# Recognition of an AsnC family transcriptional regulator by a minibinder

An arginine stands out at the binding site of this AsnC family transcriptional regulator from Alphaproteobacteria. It places a long, positively charged side chain on a strand, beside a helical surface of aliphatic and acidic residues.

Target sequence: MDVYDQRILRSIQEVADLTHAELAERVHLSPSQCARRLDRLRAAGYIERTVAILNRERLGLDVLAHVLISLQAHEGAQNDAFRRFINDAPEVLESYMQSGDADLLMKVAVRDLEALAEFIDRLIKVSGGLAALRSYIVLRSIKTVSA

Starting minibinder, 63 residues: DDLYDRFKDDPLMRRLVRQMVRLLERSKSKKAKKQLKELKKYVKEGDKEKILKLWINFDVDFN

A model of the two together, with the target as the first chain:
């Protein structure tokens, strides 16, 4: 990993669909050097995956919420079913098991408040036993740095 | 329950009230009992704005 590799990674993190020629201008290399370095960086695992960041407003996903839950039981088959539900739910953009007062944080995107309420109902049913639930609407995003 | 009849022509508001009532009734805390009384008051008044504010800041402990 040299300085040119770092410039390539920074550039594609900002704009992933640059041509090799466009990238070469940004990092002061030839297009062929950029291609070879990209291949090596991908093969070495520095670029885990490439994804599109979608415009949720244009897709009609007007509500973004943080849902935090605390579970009554931290182990067992019910907890496994709950994790599978979260993994499979298209509404859930991110989900984390975490330290603190809440066991789990979810970032949820839905079309409207009715859909959020419906998602919460399904979440409660599949959980089998919540100790606490908190749901907070995101009023605006200030900075997002990842997909 | 008659709590839902106030908003029979507003399916969203009915869903939000129903959800909050179910969640608050599962809790035995004094806090949840107070929140339920406030919710019932806002429903009787037809105060959709206050009901929505309760829902978007919803926080319940079930113990």
């Amino acid at each position: 990993m040299d300085v040119y590799d770092q410039r390539i990674l920074r550039s594609i993190q900002e704009v992933a669909d640059l041509t090799h020629a466009e990238l070469a201008e940004r990092v002061h290399l030839s297009p062929s050097q950029c291609a070879r370095r990209l291949d090596r960086l991908r093969a070495a695992g520095y670029i885990e995956r490439t994804v599109a960041i979608l415009n949720r407003e244009r897709l009609g996903l007007d509500v973004l919420a943080h849902v935090l839950i605390s579970l009554q039981a931290h182990e067992g088959a019910q907890n496994d079913a709950f994790r599978r539900f979260i993994n499979d739910a298209p509404e859930v953009l991110e989900s984390y098991m975490q330290s603190g007062d809440a066991d789990l944080l979810m970032k949820v995107a839905v079309r409207d408040l009715e859909a959020l309420a419906e998602f919460i109902d399904r979440l409660i049913k599949v959980s089998g036993g919540l100790a606490a639930l908190r749901s907070y609407i995101v009023l605006r995003s200030i900075k997002t740095v990842s997909a | 329950d008659d709590l839902y009849d106030r908003f029979k022509d507003d399916p969203l508001m009915r869903r939000l009230v129903r959800q909050m009532v179910r969640l608050l009734e599962r809790s035995k805390s004094k806090k949840a009992k107070k929140q339920l009384k406030e919710l019932k008051k806002y429903v009787k008044e037809g105060d959709k704005e206050k009901i929505l504010k309760l829902w978007i800041n919803f926080d319940v402990d079930f113990n």

The structures and binding effects described here are model predictions, and experiments might show something different. Each mutant is made from, and compared with, the baseline, meaning the best design so far. The first baseline is the starting design, which has no reliably predicted position on the target.

## Mutant 1

Binder substitutions L to A at position 23 and D to F at position 61 are predicted to be deleterious. The first shortens a hydrophobic side chain in helix 2, and the second exchanges a charge on the strand for an aromatic ring. Neither design docks convincingly, so contacts cannot explain the difference.

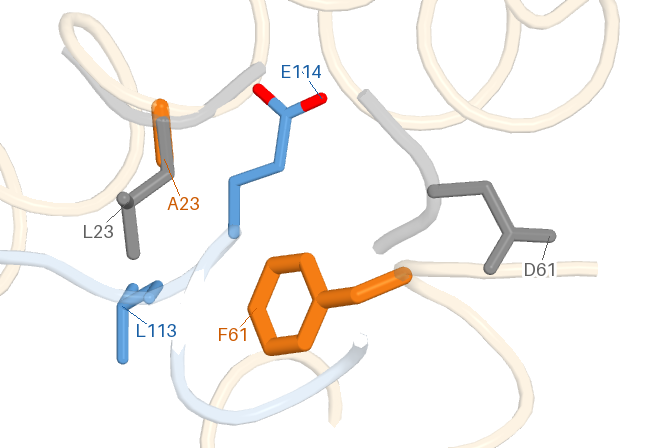
L to A at position 23 and D to F at position 61 are shown with target L113 and E114, the old binder overlaid on the new pose, with old side chains gray, new ones orange and target residues blue. In every panel, a dashed line is a polar contact in that particular model; only those that persist from model to model count as bonds in the text.

## Mutant 2

For W to Y at position 55, in helix 4, the predicted effect is strongly positive. The binder acquires a defined pose, with Y55 against target L113. Its helix 2 lies along the target's helical surface, and its strand pairs with the target strand bearing the arginine, R134. The smaller aromatic ring plausibly lets both elements seat together. This mutant becomes the baseline.

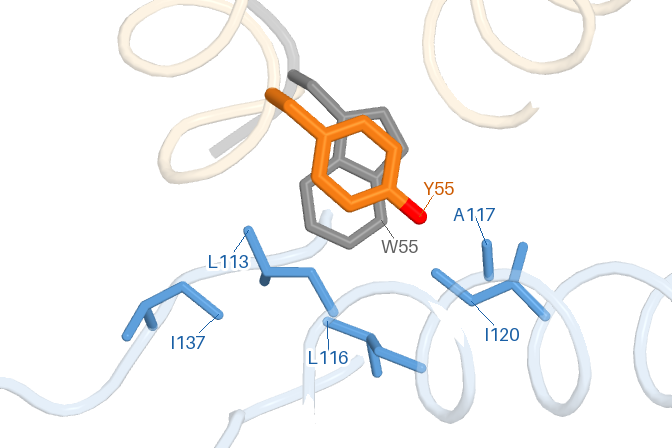
W to Y at position 55 is shown with target L113, L116, A117, I120 and I137.

## Mutant 3

Combining I to W at position 56 with N to D at position 57 has a strongly negative predicted effect. In the baseline, binder I56 ends helix 4, touching target I137 and sharing a backbone hydrogen bond with it, while binder N57 rests on target Y136. The mutant has no dependable pose. A bulky indole or a new charge may disturb the start of the strand pairing.

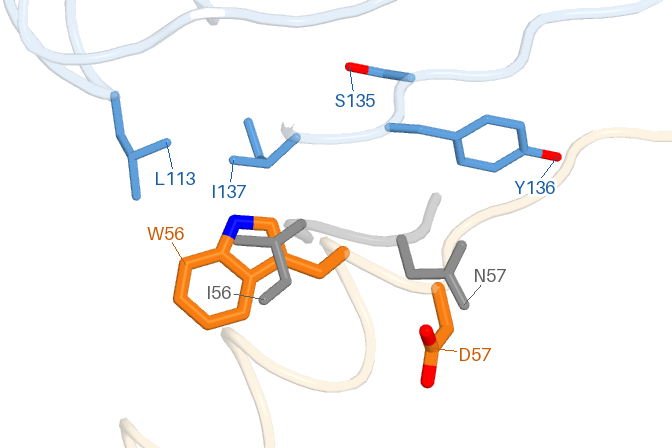
I to W at position 56 and N to D at position 57 are overlaid on the baseline pose, with target L113, S135, Y136 and I137.

## Mutant 4

Y to W at position 55, with D to T at position 59, is predicted to be highly deleterious. Binder W55 reaches target L116 and A117 as well as L113. On the binder strand, T59 touches target R134 and Y136 but lacks aspartate's salt bridge to R134.

Elsewhere, binder R15, Q19 and N57 lose their packing against target A117, I120 and Y136, respectively. The larger ring may gain local contact at the expense of the wider interface, consistent with its poor showing in the starting design.

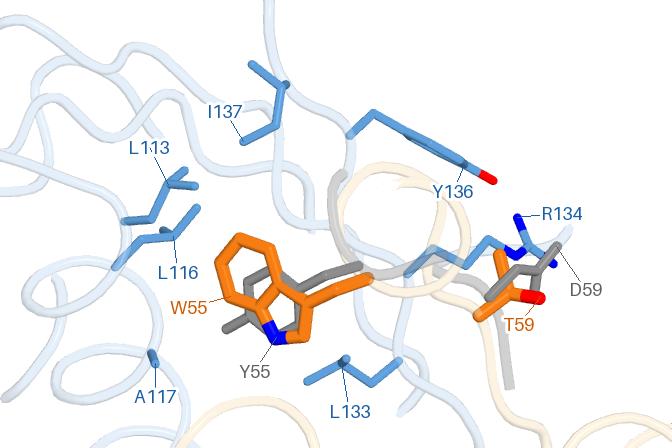
Y to W at position 55 and D to T at position 59 appear with target L113, L116, A117, R134 and Y136.

## Mutant 5

The predicted effect of R to Y at position 15 and D to K at position 59 is strongly negative. Binder R15, in helix 2, normally lies across target A117 and E118 and pairs with D121. Tyrosine cannot form that salt bridge, and lysine would present a like charge to target R134. Either change could explain why the binder no longer docks reliably.

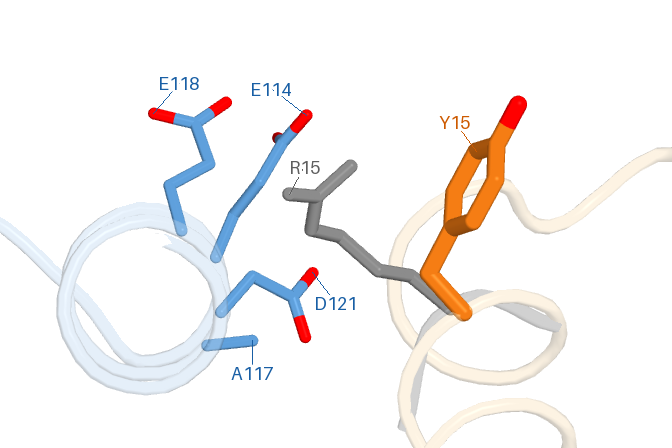
R to Y at position 15 is overlaid on the baseline pose, with target E114, A117, E118 and D121.

## Mutant 6

F to L at position 62 is predicted to be deleterious. Binder F62, in the loop after the strand, covers target L130, A131 and A132. Leucine keeps the backbone hydrogen bond to A131 but no longer reaches A132. Binder N63 gains a backbone hydrogen bond to target A131, while binder D61 loses its salt bridge to target R134. Hydrophobicity alone seems insufficient here, and the breadth of the ring probably matters.

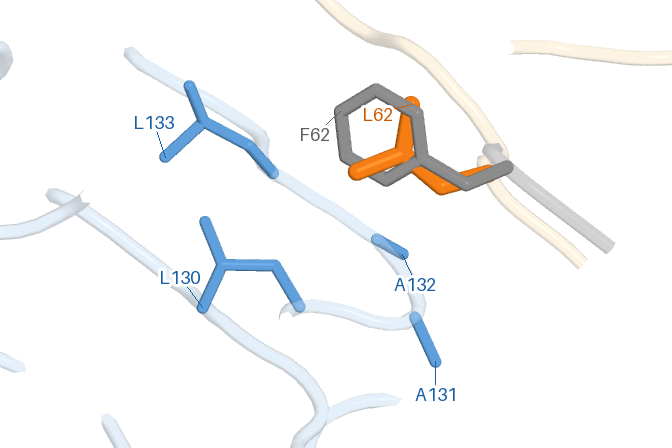
F to L at position 62 is shown with target L130, A131, A132 and L133.

## Mutant 7

I to K at position 56 has a large negative predicted effect. Isoleucine's packing and backbone hydrogen bond with target I137 give way to an uncertain placement of the whole binder. Lysine offers the same backbone groups, so the likely cause is its flexible, charged side chain, at least in this sequence context.

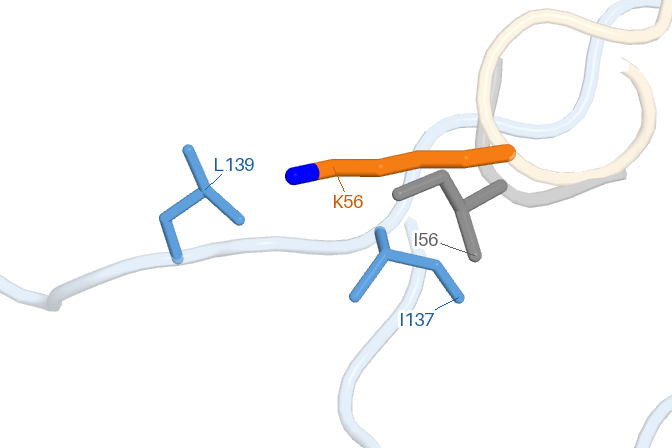
I to K at position 56 is overlaid on the baseline pose, with target I137 and L139.

## Mutant 8

Together, D to Q at position 59 and V to K at position 60 are predicted to be strongly deleterious. In the baseline, binder D59 pairs with target R134, and the backbone of binder V60 hydrogen-bonds to that of target L133. No clear binding mode remains. Losing valine, whose branched side chain favors extended strands, may compound the loss of the salt bridge.

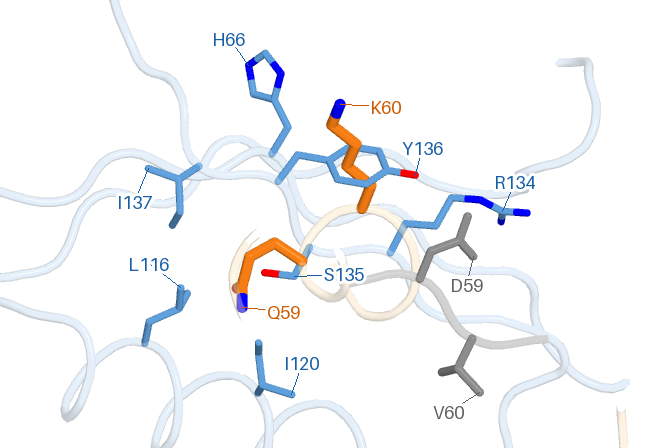
D to Q at position 59 and V to K at position 60 are overlaid on the baseline pose, with target residues including L116, I120, R134 and Y136.

## Mutant 9

With L to F at position 12 and D to N at position 59, the predicted effect is sharply negative. Binder L12, in helix 2, fits against target L113 and E114, where phenylalanine may be too bulky. Asparagine preserves aspartate's shape but removes the charge facing target R134. The pose becomes uncertain, and the two effects cannot be separated.

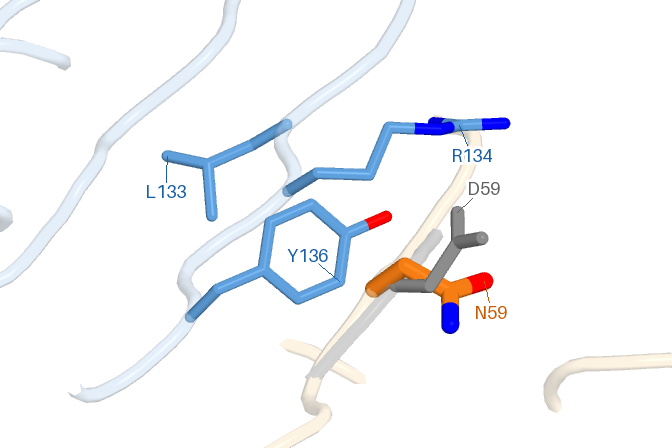
D to N at position 59 is shown with target L133, R134 and Y136.

## Mutant 10

N to I at position 63 is predicted to be highly deleterious. The binder's terminal asparagine only grazes target A131, whereas isoleucine lies against both A131 and Q72. The added contact does not explain the result, although an exposed chain end may simply suit a polar residue.

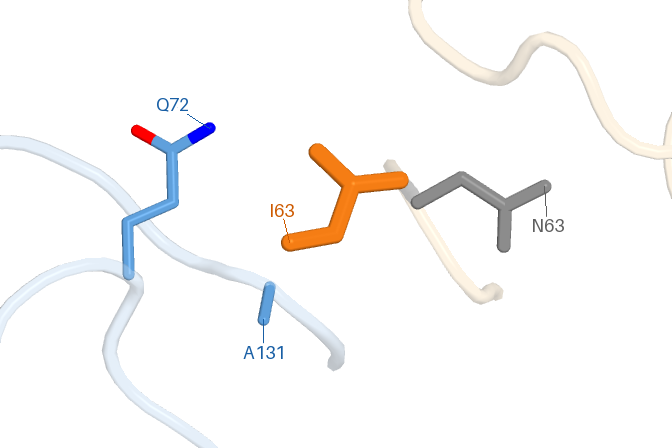
N to I at position 63 appears with target Q72 and A131.

## Mutant 11

R to E at position 15 and Q to I at position 19 produce a strongly negative predicted effect. In the baseline, binder Q19 touches target A117 and I120 and hydrogen-bonds to the A117 backbone and to D121, the salt-bridge partner of binder R15. Isoleucine's side chain cannot make these bonds, and glutamate brings negative charge to an acidic patch. Either mismatch could account for the loss of a defined pose.

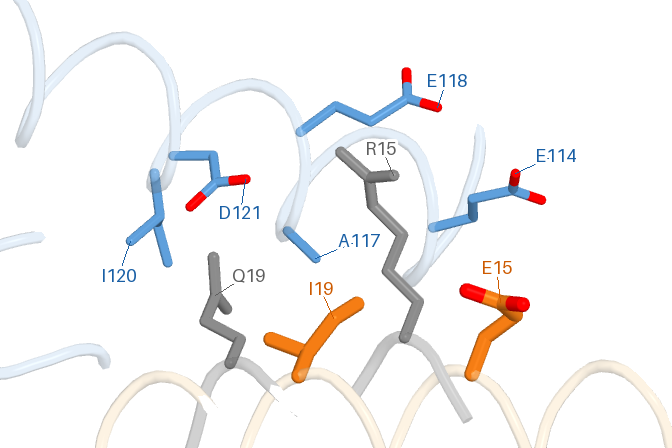
R to E at position 15 and Q to I at position 19 are shown with target E114, A117, E118, I120 and D121.

## Mutant 12

M to I at position 13, with D to S at position 59, is predicted to be beneficial. Binder position 13, in helix 2, makes no persistent target contact before or after. Serine replaces the salt bridge to target R134 with a hydrogen bond, and the backbone of binder V60 gains a hydrogen bond to the same arginine.

A small hydroxyl side chain may let R134 approach the binder strand, though I13 could contribute from within the fold. Both substitutions enter the baseline.

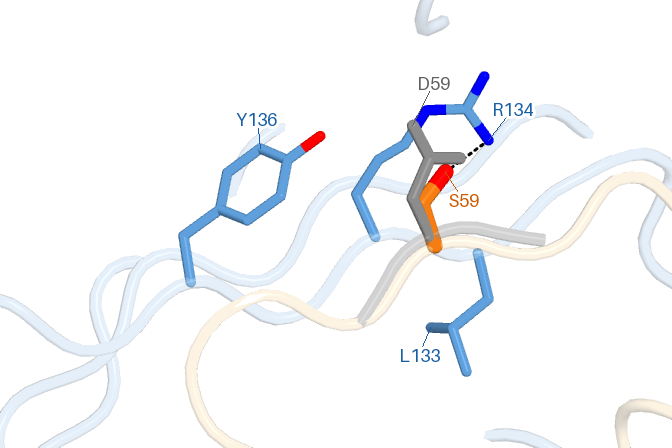
D to S at position 59 is shown with target L133, R134 and Y136.

## Mutant 13

The predicted effect of L to I at position 23 and F to V at position 62 is strongly negative. Binder L23 ordinarily meets target I124, while binder F62 spans target L130 to A132. The mutant cannot be placed with confidence. Isoleucine's branching near the backbone may fit the helix poorly, and valine probably covers too little of the ring's footprint.

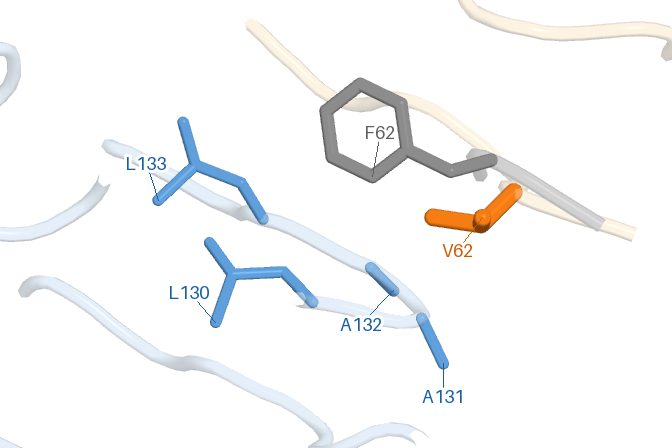
F to V at position 62 is overlaid on the baseline pose, with target L130, A131, A132 and L133.

## Mutant 14

R to F at position 26 and N to V at position 63 are predicted to be severely deleterious. Binder R26, in helix 2, brushes target I124, whereas phenylalanine finds no lasting contact. Binder V63 makes fuller contact with target A131 than asparagine does. The contacts offer little explanation, but both substitutions may leave hydrophobic surface exposed to water.

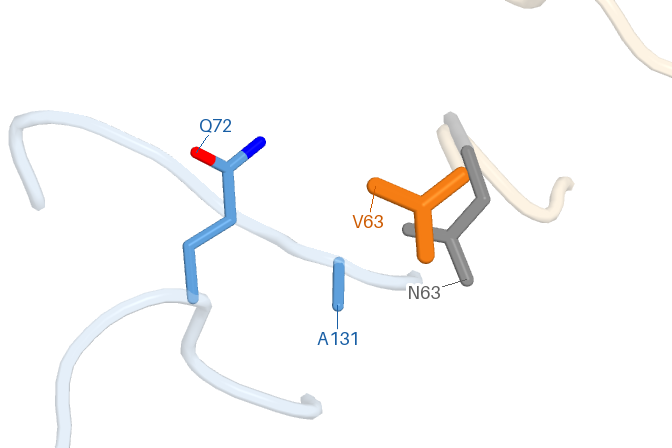
N to V at position 63 appears with target Q72 and A131.

## Mutant 15

Pairing L to A at position 23 with F to V at position 62 has a large negative predicted effect. Both side chains shrink, one opposite target I124 and the other opposite target L130 to A132, and no reliable pose emerges. These nonpolar patches appear to need side chains of adequate reach as well as suitable shape.

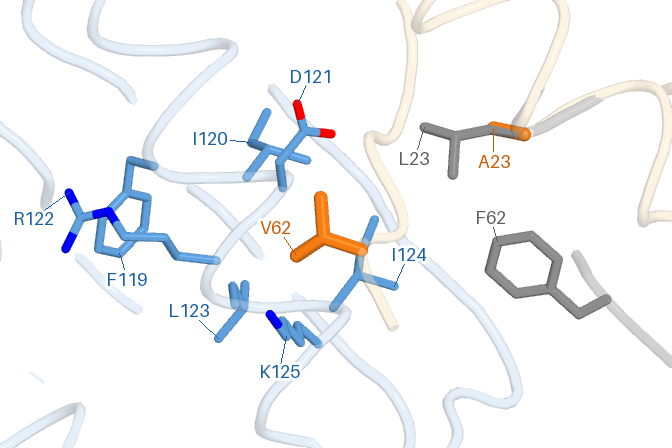
L to A at position 23 and F to V at position 62 are overlaid on the baseline pose, with target F119 through K125.

## Mutant 16

Y to R at position 55, with F to H at position 62, is predicted to be strongly deleterious. Arginine puts a charge where tyrosine meets target L113, and histidine offers a smaller, more polar ring to target L130, A131 and A132. Docking becomes uncertain, plausibly because these hydrophobic surfaces cannot compensate polar groups for the water they shed.

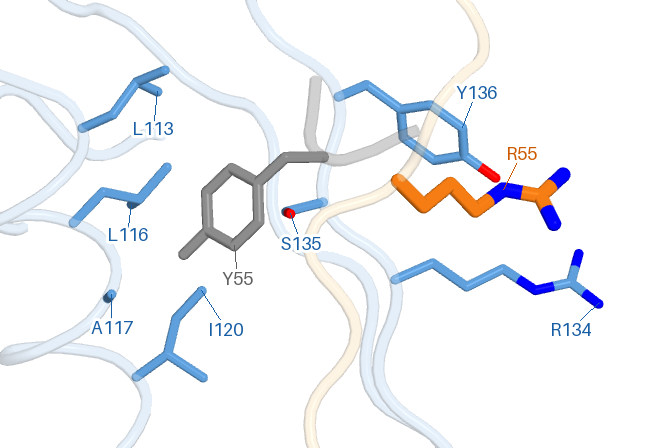
Y to R at position 55 is shown with target residues including L113, L116, A117 and I120.

## Mutant 17

For L to M at position 54 and I to K at position 56, the predicted effect is positive. Binder position 54, in helix 4, has no sustained target contact with either side chain. Binder K56 retains the backbone hydrogen bond and packing with target I137, presumably using its methylene chain for the latter.

Lysine alone is predicted to be strongly deleterious in mutant 7, so context evidently matters. The contacts do not reveal whether M54 or the inherited I13 and S59 make the difference. Both new substitutions are kept.

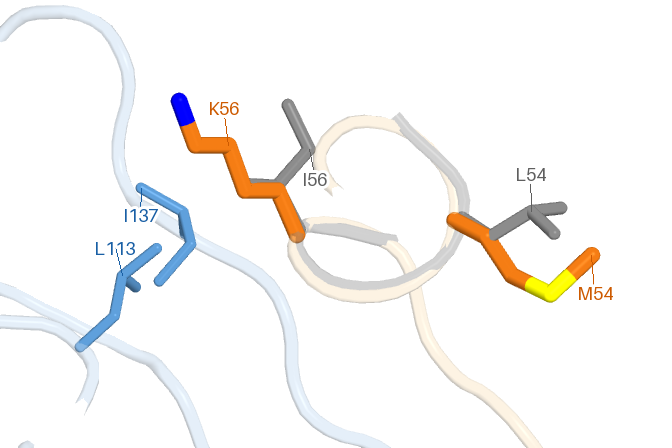
L to M at position 54 and I to K at position 56 appear with target L113 and I137.

## What the target asks of a binder

Mutant 17 is the best design overall and is predicted to be far better than the start, with a confidently modelled interface. It carries the new residues I13, M54, Y55, K56 and S59.

Final sequence: DDLYDRFKDDPLIRRLVRQMVRLLERSKSKKAKKQLKELKKYVKEGDKEKILKMYKNFSVDFN

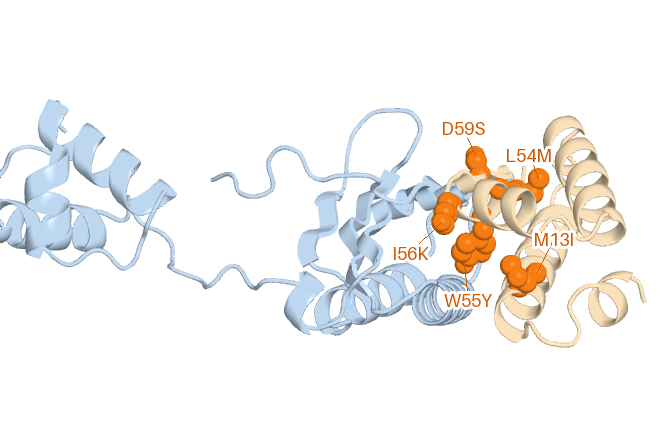
The final complex is shown with the target pale blue, the binder pale orange and the side chains that differ from the start as orange spheres.

On the target's helical surface, the predictions favor a binder helix that combines aliphatic packing with polar recognition. Binder L12 and L16 meet target L113, and binder L23 meets target I124. Binder R15, Q19 and R22 converge on target D121 with positive charges and an amide. At binder position 55, also against target L113, tyrosine is favored over tryptophan.

Along the target strand, the predictions favor backbone pairing, with binder K56, F58, V60 and F62 bonded to target I137, S135, L133 and A131, respectively. Target R134 accepts a small hydroxyl at binder position 59 alongside the carboxylate of D61. Position 62 is best served by phenylalanine and position 63 by polar asparagine.

The predictions disfavor smaller side chains at binder position 62 and a hydrophobic terminus. On the less direct evidence of paired substitutions, they also disfavor removing the partners of target D121, replacing the leucine opposite target I124, or facing target R134 with a positive charge.